The target was a DDE-type integrase/transposase/recombinase from Lactobacillus, possibly a single domain of it.

Target sequence: VGKVADNLLQQHFDEERPYHVLHTDITEYALTNGKKVYISPVADEASLEIPACTASYSPDMELVLGMLDELETKLPAYSHPVIHSDQGSQYQSPTYQARLKEMELVQSMS

Starting nanobody, numbered sequentially along the chain: QVQLQESGGGLVQPGGSLRLSCAASGTTNPFILMGWYRQAPGKERELVASIISGLETDYAESVEGRFTISRDNVKNTLYLQMNSLKPEDTAMYYCRDIFFGSWGQGTQVTVSS

Predicted structure:
Amino acid sequence: VGKVADNLLQQHFDEERPYHVLHTDITEYALTNGKKVYISPVADEASLEIPACTASYSPDMELVLGMLDELETKLPAYSHPVIHSDQGSQYQSPTYQARLKEMELVQSMS
Amino acid sequence: QVQLQESGGGLVQPGGSLRLSCAASGTTNPFILMGWYRQAPGKERELVASIISGLETDYAESVEGRFTISRDNVKNTLYLQMNSLKPEDTAMYYCRDIFFGSWGQGTQVTVSS
């Protein structure tokens, strides 16, 4: 069982400052041919931009870690946003949480 | 708001080719999950091809080997190259941003002898 982070947002979804609050989840899409695709976007709450997004046929750690690698290349200098997610197992992983700490991001979970 | 504009449809003989284009405007977000759909008279709209950022393209069985979906991220444009066209390919073709749920207005493709 992974570690659940505090909910730092407490249902505040109206942040207007870019790159202060980010949201991420894993979204599942079923194609008409029966395949499922898993998409891990991260969105900036203020601008609704999606600075990073990865996709895979498997909802594994590489999906979310790859998204963080892309995000790292896009974050403004000296930015330390909160990144908010649900309590999915990928986000509770010590590997994910260590990567966030390396990036100086602050984790929040609902 | 994303706006999608298709072009490139027309009348073509069997065995011919057409290239459809879908220009996106009103967004700076990259294409994440895009597709081409078609609707023949009296039939339901069906997915023809899809392209997903970072993954291989996917096709309906009826068009595999004949159609190629592609994109140009600089021009913010989605393409459908249609080769070896058959009368059963006659339909209104729609571009869709599947991730955000937006539809284009459609472009007609008619394949007739």
């Amino acid at each position: 069982v992974g570690k659940v982070a505090d909910n730092l947002l407490q249902q505040h979804f109206d942040e207007e400052r870019p790159y202060h609050v980010l949201h991420t989840d894993i979204t599942e899409y079923a194609l008409t041919n029966g395949k499922k695709v898993y998409i891990s976007p991260v969105a900036d709450e203020a601008s609704l931009e999606i600075p990073a997004c990865t996709a895979s046929y498997s909802p594994d750690m590489e999906l979310v870690l790859g998204m963080l690698d892309e995000l790292e290349t896009k974050l403004p200098a000296y930015s330390h946003p909160v990144i908010h997610s649900d309590q999915g197992s990928q986000y509770q992983s010590p590997t994910y949480q260590a990567r966030l700490k390396e990036m100086e991001l602050v984790q929040s979970m609902s | 708001q994303v706006q999608l504009q298709e072009s490139g449809g027309g009348l073509v003989q069997p065995g011919g080719s057409l290239r459809l284009s879908c220009a996106a405007s009103g967004t700076t977000n990259p294409f994440i999950l895009m597709g081409w759909y078609r609707q023949a008279p009296g039939k339901e709209r069906e997915l023809v091809a899809s392209i997903i950022s970072g993954l291989e393209t996917d096709y309906a069985e009826s068009v595999e080997g004949r159609f190629t979906i592609s994109r140009d991220n600089v021009k913010n444009t989605l393409y459908l190259q249609m080769n070896s066209l058959k009368p059963e390919d006659t339909a209104m073709y729609y571009c869709r941003d599947i991730f955000f749920g937006s539809w284009g207005q459609g472009t007609q493709v008619t394949v007739s002898s």

All structures and outcomes described here were computed, and none was measured experimentally.

## Design 1

For L55K, the call was that predicted binding went down. In the starting baseline, the binder's CDR2 residue Leu55 lay against the target's strand residues Ala55 and Ser56 and the adjoining Tyr57. Lysine found no stable partner, and the pose shifted. This patch probably suited a nonpolar side chain better than a flexible, charged one.

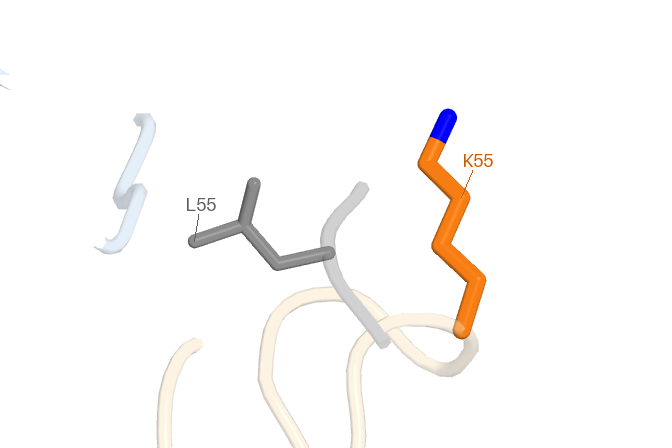
L55K, with the old binder laid onto the new pose and no target residue near enough to draw (in close-ups, old side chains are gray, new ones orange and target residues blue). Here and below, any dashes link polar atoms that lie close in one sampled model; the text counts only contacts that most of the models share.

## Design 2

N29F+P30R+I52T+S53I seemed not to matter for predicted binding. In CDR1, Phe29 gave up the asparagine's hydrogen bonds to the backbone of target Leu48 and Ile50. Arg30, replacing a marginal proline, bonded to that Ile50 backbone and formed a salt bridge with target Glu70, though near the like-charged Lys74. As the pose shifted, CDR2 position 52 moved from target Val37 to Ala55 and Tyr57. Gains and losses may have cancelled, and the baseline stayed.

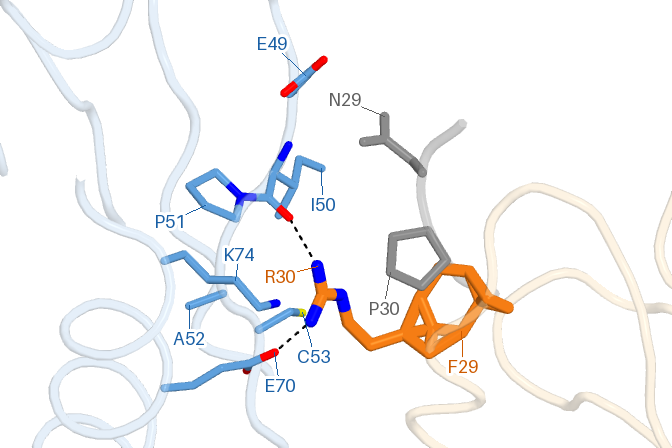
P30R and N29F beside target Ile50, Cys53, Glu70 and Lys74.

## Design 3

In the F99D variant, the predicted interaction was greatly weakened. The binder's Phe99, in CDR3, had rested against target Tyr29, Ile39 and Pro41, with a backbone hydrogen bond to Tyr29. With aspartate, no reliable pose emerged. A small, charged group was presumably a poor replacement for a ring on this hydrophobic surface.

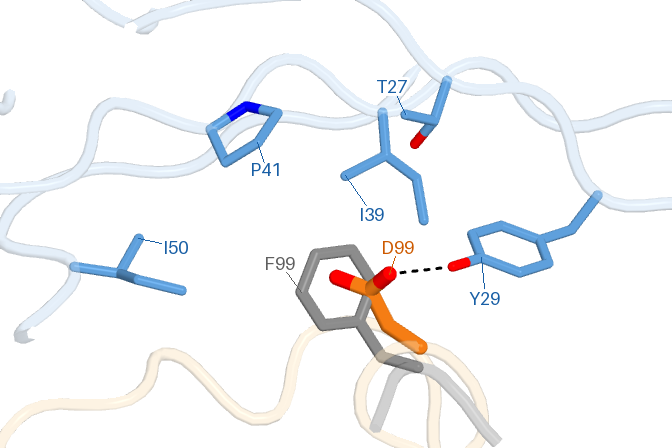
F99D with target Tyr29, Ile39, Pro41 and Ile50.

## Design 4

The predicted verdict on I32L+L33Y+F100G was neutral, leaving the baseline unchanged. In CDR1, Leu32 kept target Cys53 but lost Ile39, while Tyr33 covered target Tyr29 and Ile39 as leucine had. Glycine removed the contact between the binder's Phe100 and target Ile50, suggesting that this ring was dispensable.

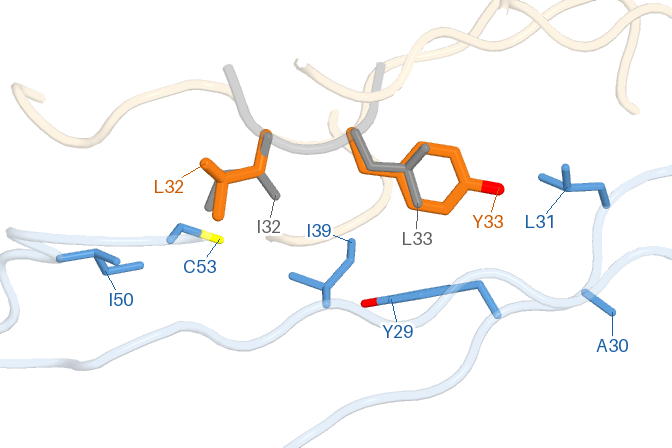
L33Y and I32L near target Tyr29, Ile39 and Cys53.

## Design 5

S53L+E56H+D58S+F99N was predicted to be a severe impairment. The complex could not be placed with confidence. Binder Ser53 and Glu56 had only grazed the target, but Asp58 had bonded to target Asn33 and paired with Lys35. Losing that charge and the Phe99 ring were both plausible causes.

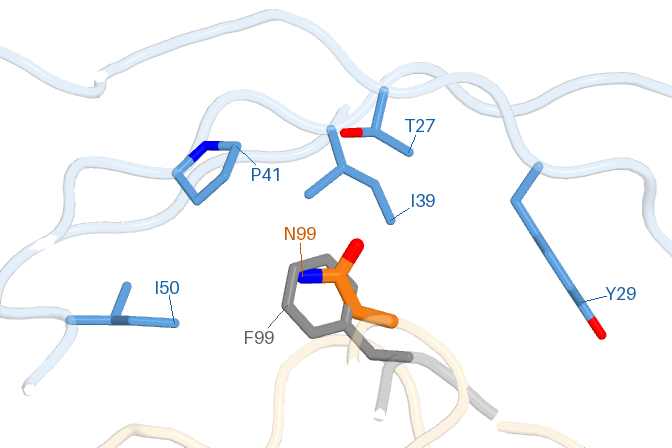
F99N with target Tyr29, Ile39 and Pro41.

## Design 6

For S50R+S53E+L55R+F100W, the computed verdict was strongly unfavorable. No dependable pose was found. Charges replaced two lightly engaged CDR2 serines and Leu55, while a larger ring replaced Phe100. Arg55 echoed the lysine of design 1, but the blame could not be apportioned.

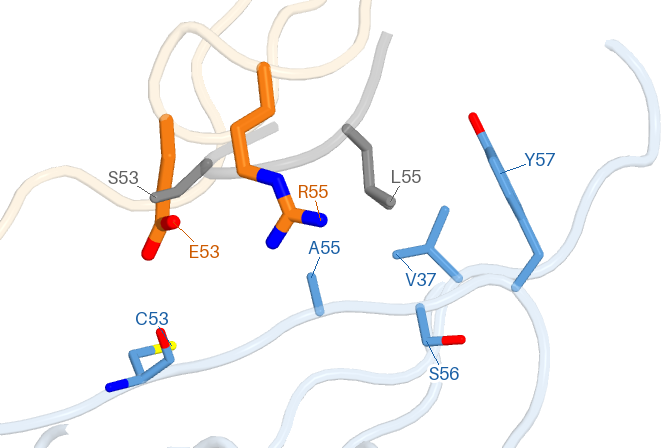
L55R and S53E, laid onto the baseline pose, near target Val37, Ala55 and Tyr57.

## Design 7

The call for F99L was a drop in predicted binding. Of the phenylalanine's target partners, leucine kept only Ile39, losing Pro41 and Tyr29, backbone hydrogen bond included. The pose shifted and CDR1 lost contacts too. Hydrophobicity alone was apparently insufficient here.

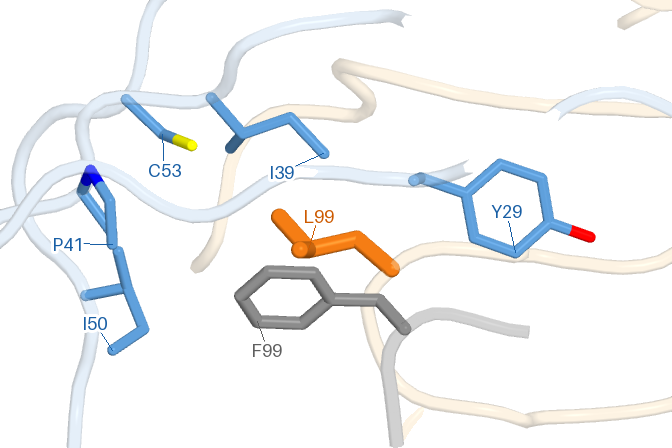
F99L among target Tyr29, Ile39 and Pro41.

## Design 8

T28G+N29F+I52T+T57P appeared to leave predicted binding about the same. Binder positions 28 and 57 had little contact before or after. Phe29 again forfeited the hydrogen bonds to the target backbone, and Thr52 again traded target Val37 for Ala55 and Tyr57. New nonpolar contacts in the shifted pose may have compensated. The starting design remained the baseline.

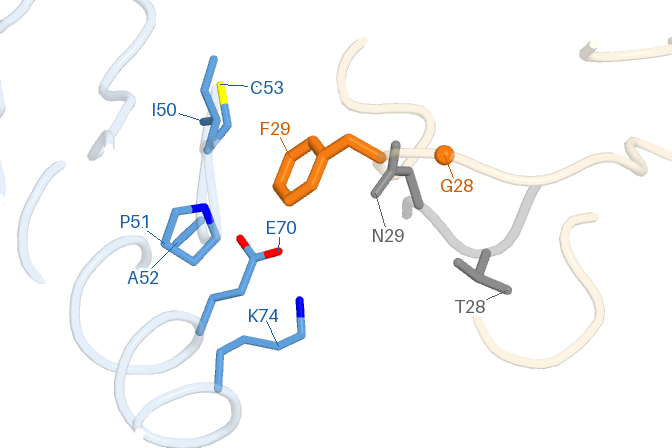
N29F and T28G, with the old binder laid onto the new pose, near target Ile50, Pro51 and Glu70.

## Design 9

In the S50D variant, the modelled interaction was strengthened. The binder's Ser50, in CDR2, had only brushed target Leu31. Aspartate reached target Tyr29, resting against it and forming a hydrogen bond, as a carboxylate readily does with a tyrosine hydroxyl. That probably outweighed the lost contact between binder Leu33 and target Ile39. This design became the baseline.

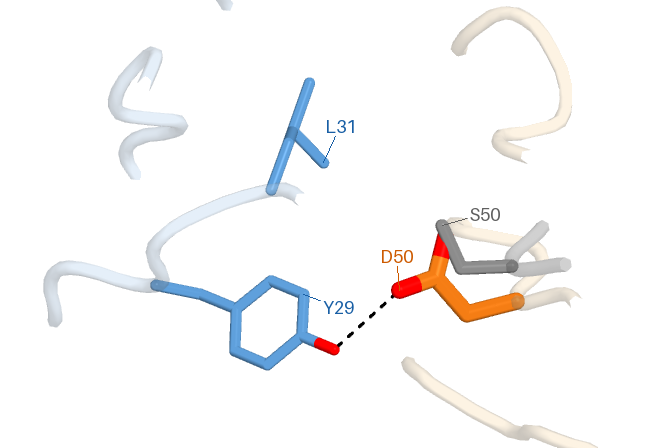
S50D beside target Tyr29 and Leu31.

## Design 10

P30R+S53I+E56D registered as a predicted gain and became the new baseline. Where proline had grazed target Ile50, Arg30 lay against it, bonded to its backbone and formed a salt bridge with the target's helical Glu70. Binder Ile53 and Asp56 made only glancing contacts. The pose shifted, costing binder Asn29 its hold on Ile50 and Asp50 its bond to target Tyr29. Arginine's long, charged reach was an attractive explanation, but it was never tested alone and had also featured in the neutral design 2.

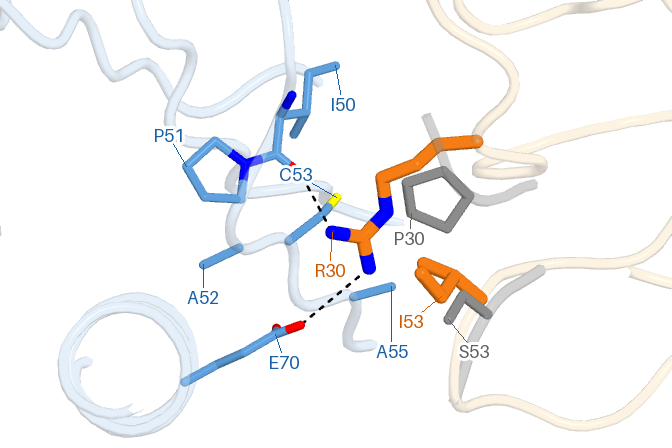
P30R and S53I near target Ile50, Cys53, Ala55 and Glu70.

## Design 11

T28G+N29F+I52T came out as a large predicted impairment. No credible pose remained. In this baseline, binder Thr28 and Asn29 had no lasting contacts, whereas Ile52 lay against target Leu31 and Val37. Smaller, more polar threonine may have served that spot poorly. Yet design 8 had tolerated all three substitutions, so their effect seemed to depend on the surrounding sequence.

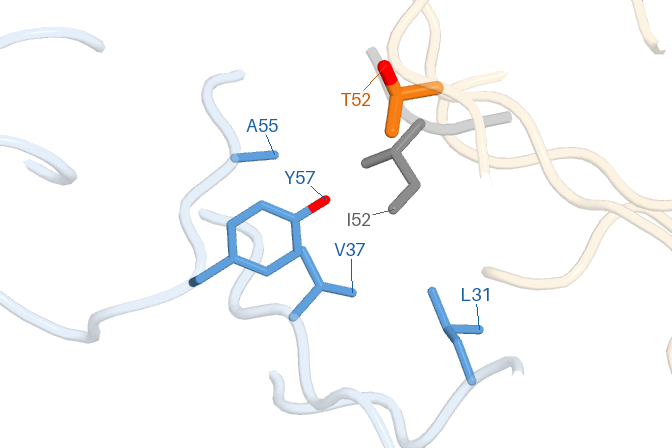
I52T, laid onto the baseline pose, near target Leu31 and Val37.

## Design 12

Looking at T28G+D50S+I52T, the predicted verdict was highly unfavorable. The pose was again unresolved. The binder lost Asp50, which by now touched target Leu31 and bonded to Thr32, together with Ile52. Sharing T28G and I52T with design 11 cast suspicion on those two, particularly the contacting position 52, without isolating either.

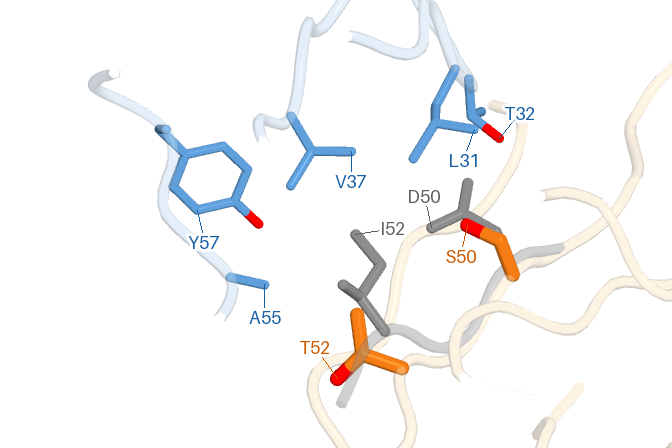
I52T and D50S, laid onto the baseline pose, near target Leu31, Thr32 and Val37.

## Design 13

For L55I+Y59E+F99M, predicted binding was sharply down. Binder Ile55 kept target Ala55 but lost Ser56 and Tyr57, while Glu59 stayed peripheral, like the tyrosine before it. Met99 retained most of the phenylalanine's contacts, exchanging target Ile50 for Cys53, and binder Arg30 lost its hydrogen bond to the Ile50 backbone. These changes only partly explained so large a fall.

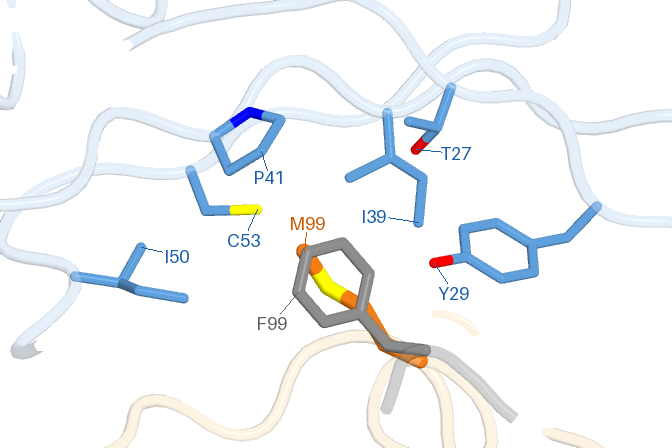
F99M among target Tyr29, Ile39, Pro41 and Cys53.

## Design 14

D50N+I53Q+D56R+D58N seemed to hurt predicted binding badly. No trustworthy pose was obtained. The substitutions stripped three negative charges from CDR2 and added a positive one. Removing the salt bridge from binder Asp58 to target Lys35 may have contributed, as in design 5, though neither design separated it out.

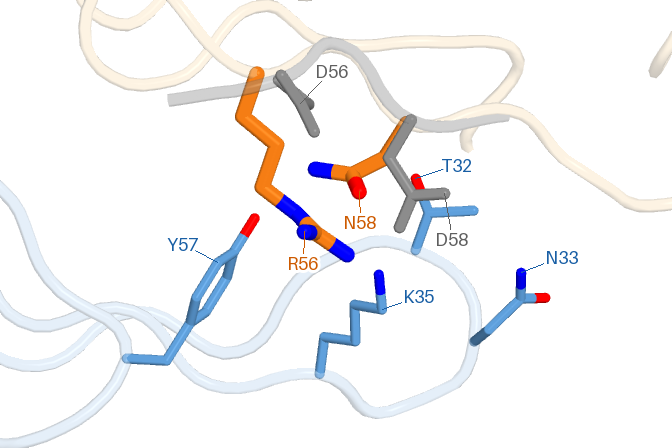
D58N and D56R, laid onto the baseline pose, near target Asn33, Lys35 and Tyr57.

## Design 15

With T28G+D50S+T57P+F100R, the predicted interaction was strengthened, and the design became the baseline. Restored Ser50 bonded to and lay against target Tyr29, whereas aspartate had engaged Leu31 and Thr32. Binder Gly28 and Arg100 only skimmed the target's Leu48–Ile50 loop, where Phe100 had made firmer contact, and Pro57 had no steady partner.

Elsewhere, binder Ile52 gained target Tyr29, Leu55 gained Val37 and Asp58 gained Leu31, although some other contacts were lost. A better-seated CDR2 may have been responsible. Since T28G and D50S were also in design 12, the result added to the suspicion of I52T there.

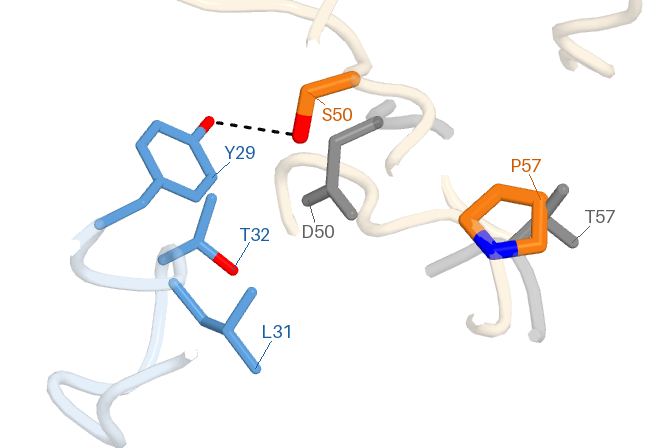
D50S and T57P near target Tyr29, Leu31 and Thr32.

## Design 16

The computed verdict on L55I+D56L+I98W+R100I was a heavy loss. Binder Ile55 kept leucine's target partners, Val37, Ala55 and Tyr57, and Trp98 met target Tyr29 as isoleucine had. Positions 56 and 100 lost only faint contacts, and binder Ile53 left target Cys53. The contacts did not account for a decline this large.

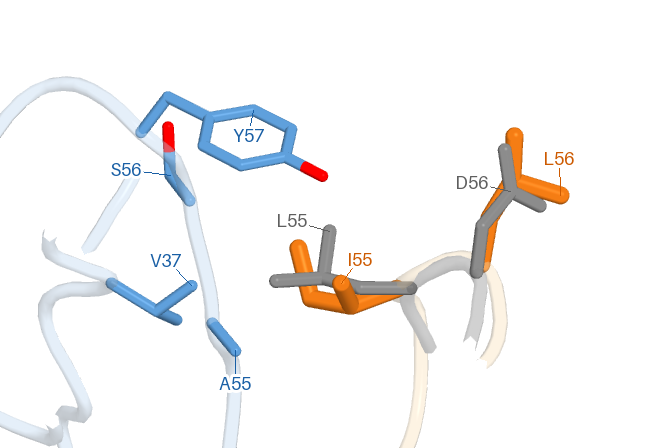
L55I and D56L near target Val37, Ala55 and Tyr57.

## What the predictions favored

Design 15 was the best overall, with a confidently modelled interface and predicted binding far better than the start. It carried T28G+P30R+S53I+E56D+T57P+F100R, with position 50 back to serine.

Final sequence: QVQLQESGGGLVQPGGSLRLSCAASGTGNRFILMGWYRQAPGKERELVASIIIGLDPDYAESVEGRFTISRDNVKNTLYLQMNSLKPEDTAMYYCRDIFRGSWGQGTQVTVSS

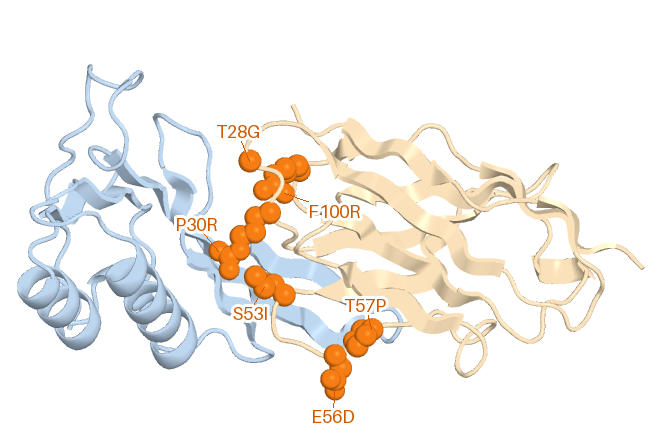
The final complex, with the target pale blue, the binder pale orange and side chains that differ from the start as orange spheres.

The predictions favored nonpolar coverage of the target's strands. Binder Phe99 was the clearest case, ending against target Pro41 and Ile50, and every design that replaced it fared worse. Binder Leu33 and Ile98 met target Tyr29, Ile32 and Ile53 met Cys53, and Ile52 and Leu55 covered Val37, with Leu55 extending to Ala55 and Tyr57.

Polar contacts complemented this core. The favored arrangement had binder Arg30 reaching target Glu70 and the Ile50 backbone, a small hydrogen-bonding residue at position 50 near target Tyr29, and Asp58 bonding to target Thr32. Position 100 did not need an aromatic ring.

The predictions argued against charge at binder positions 55 and 99, and against leucine in place of Phe99. On the weaker evidence of combined substitutions, they also discouraged isoleucine at 55, removing Asp58, and threonine at 52 once that position had settled against target Leu31 and Val37.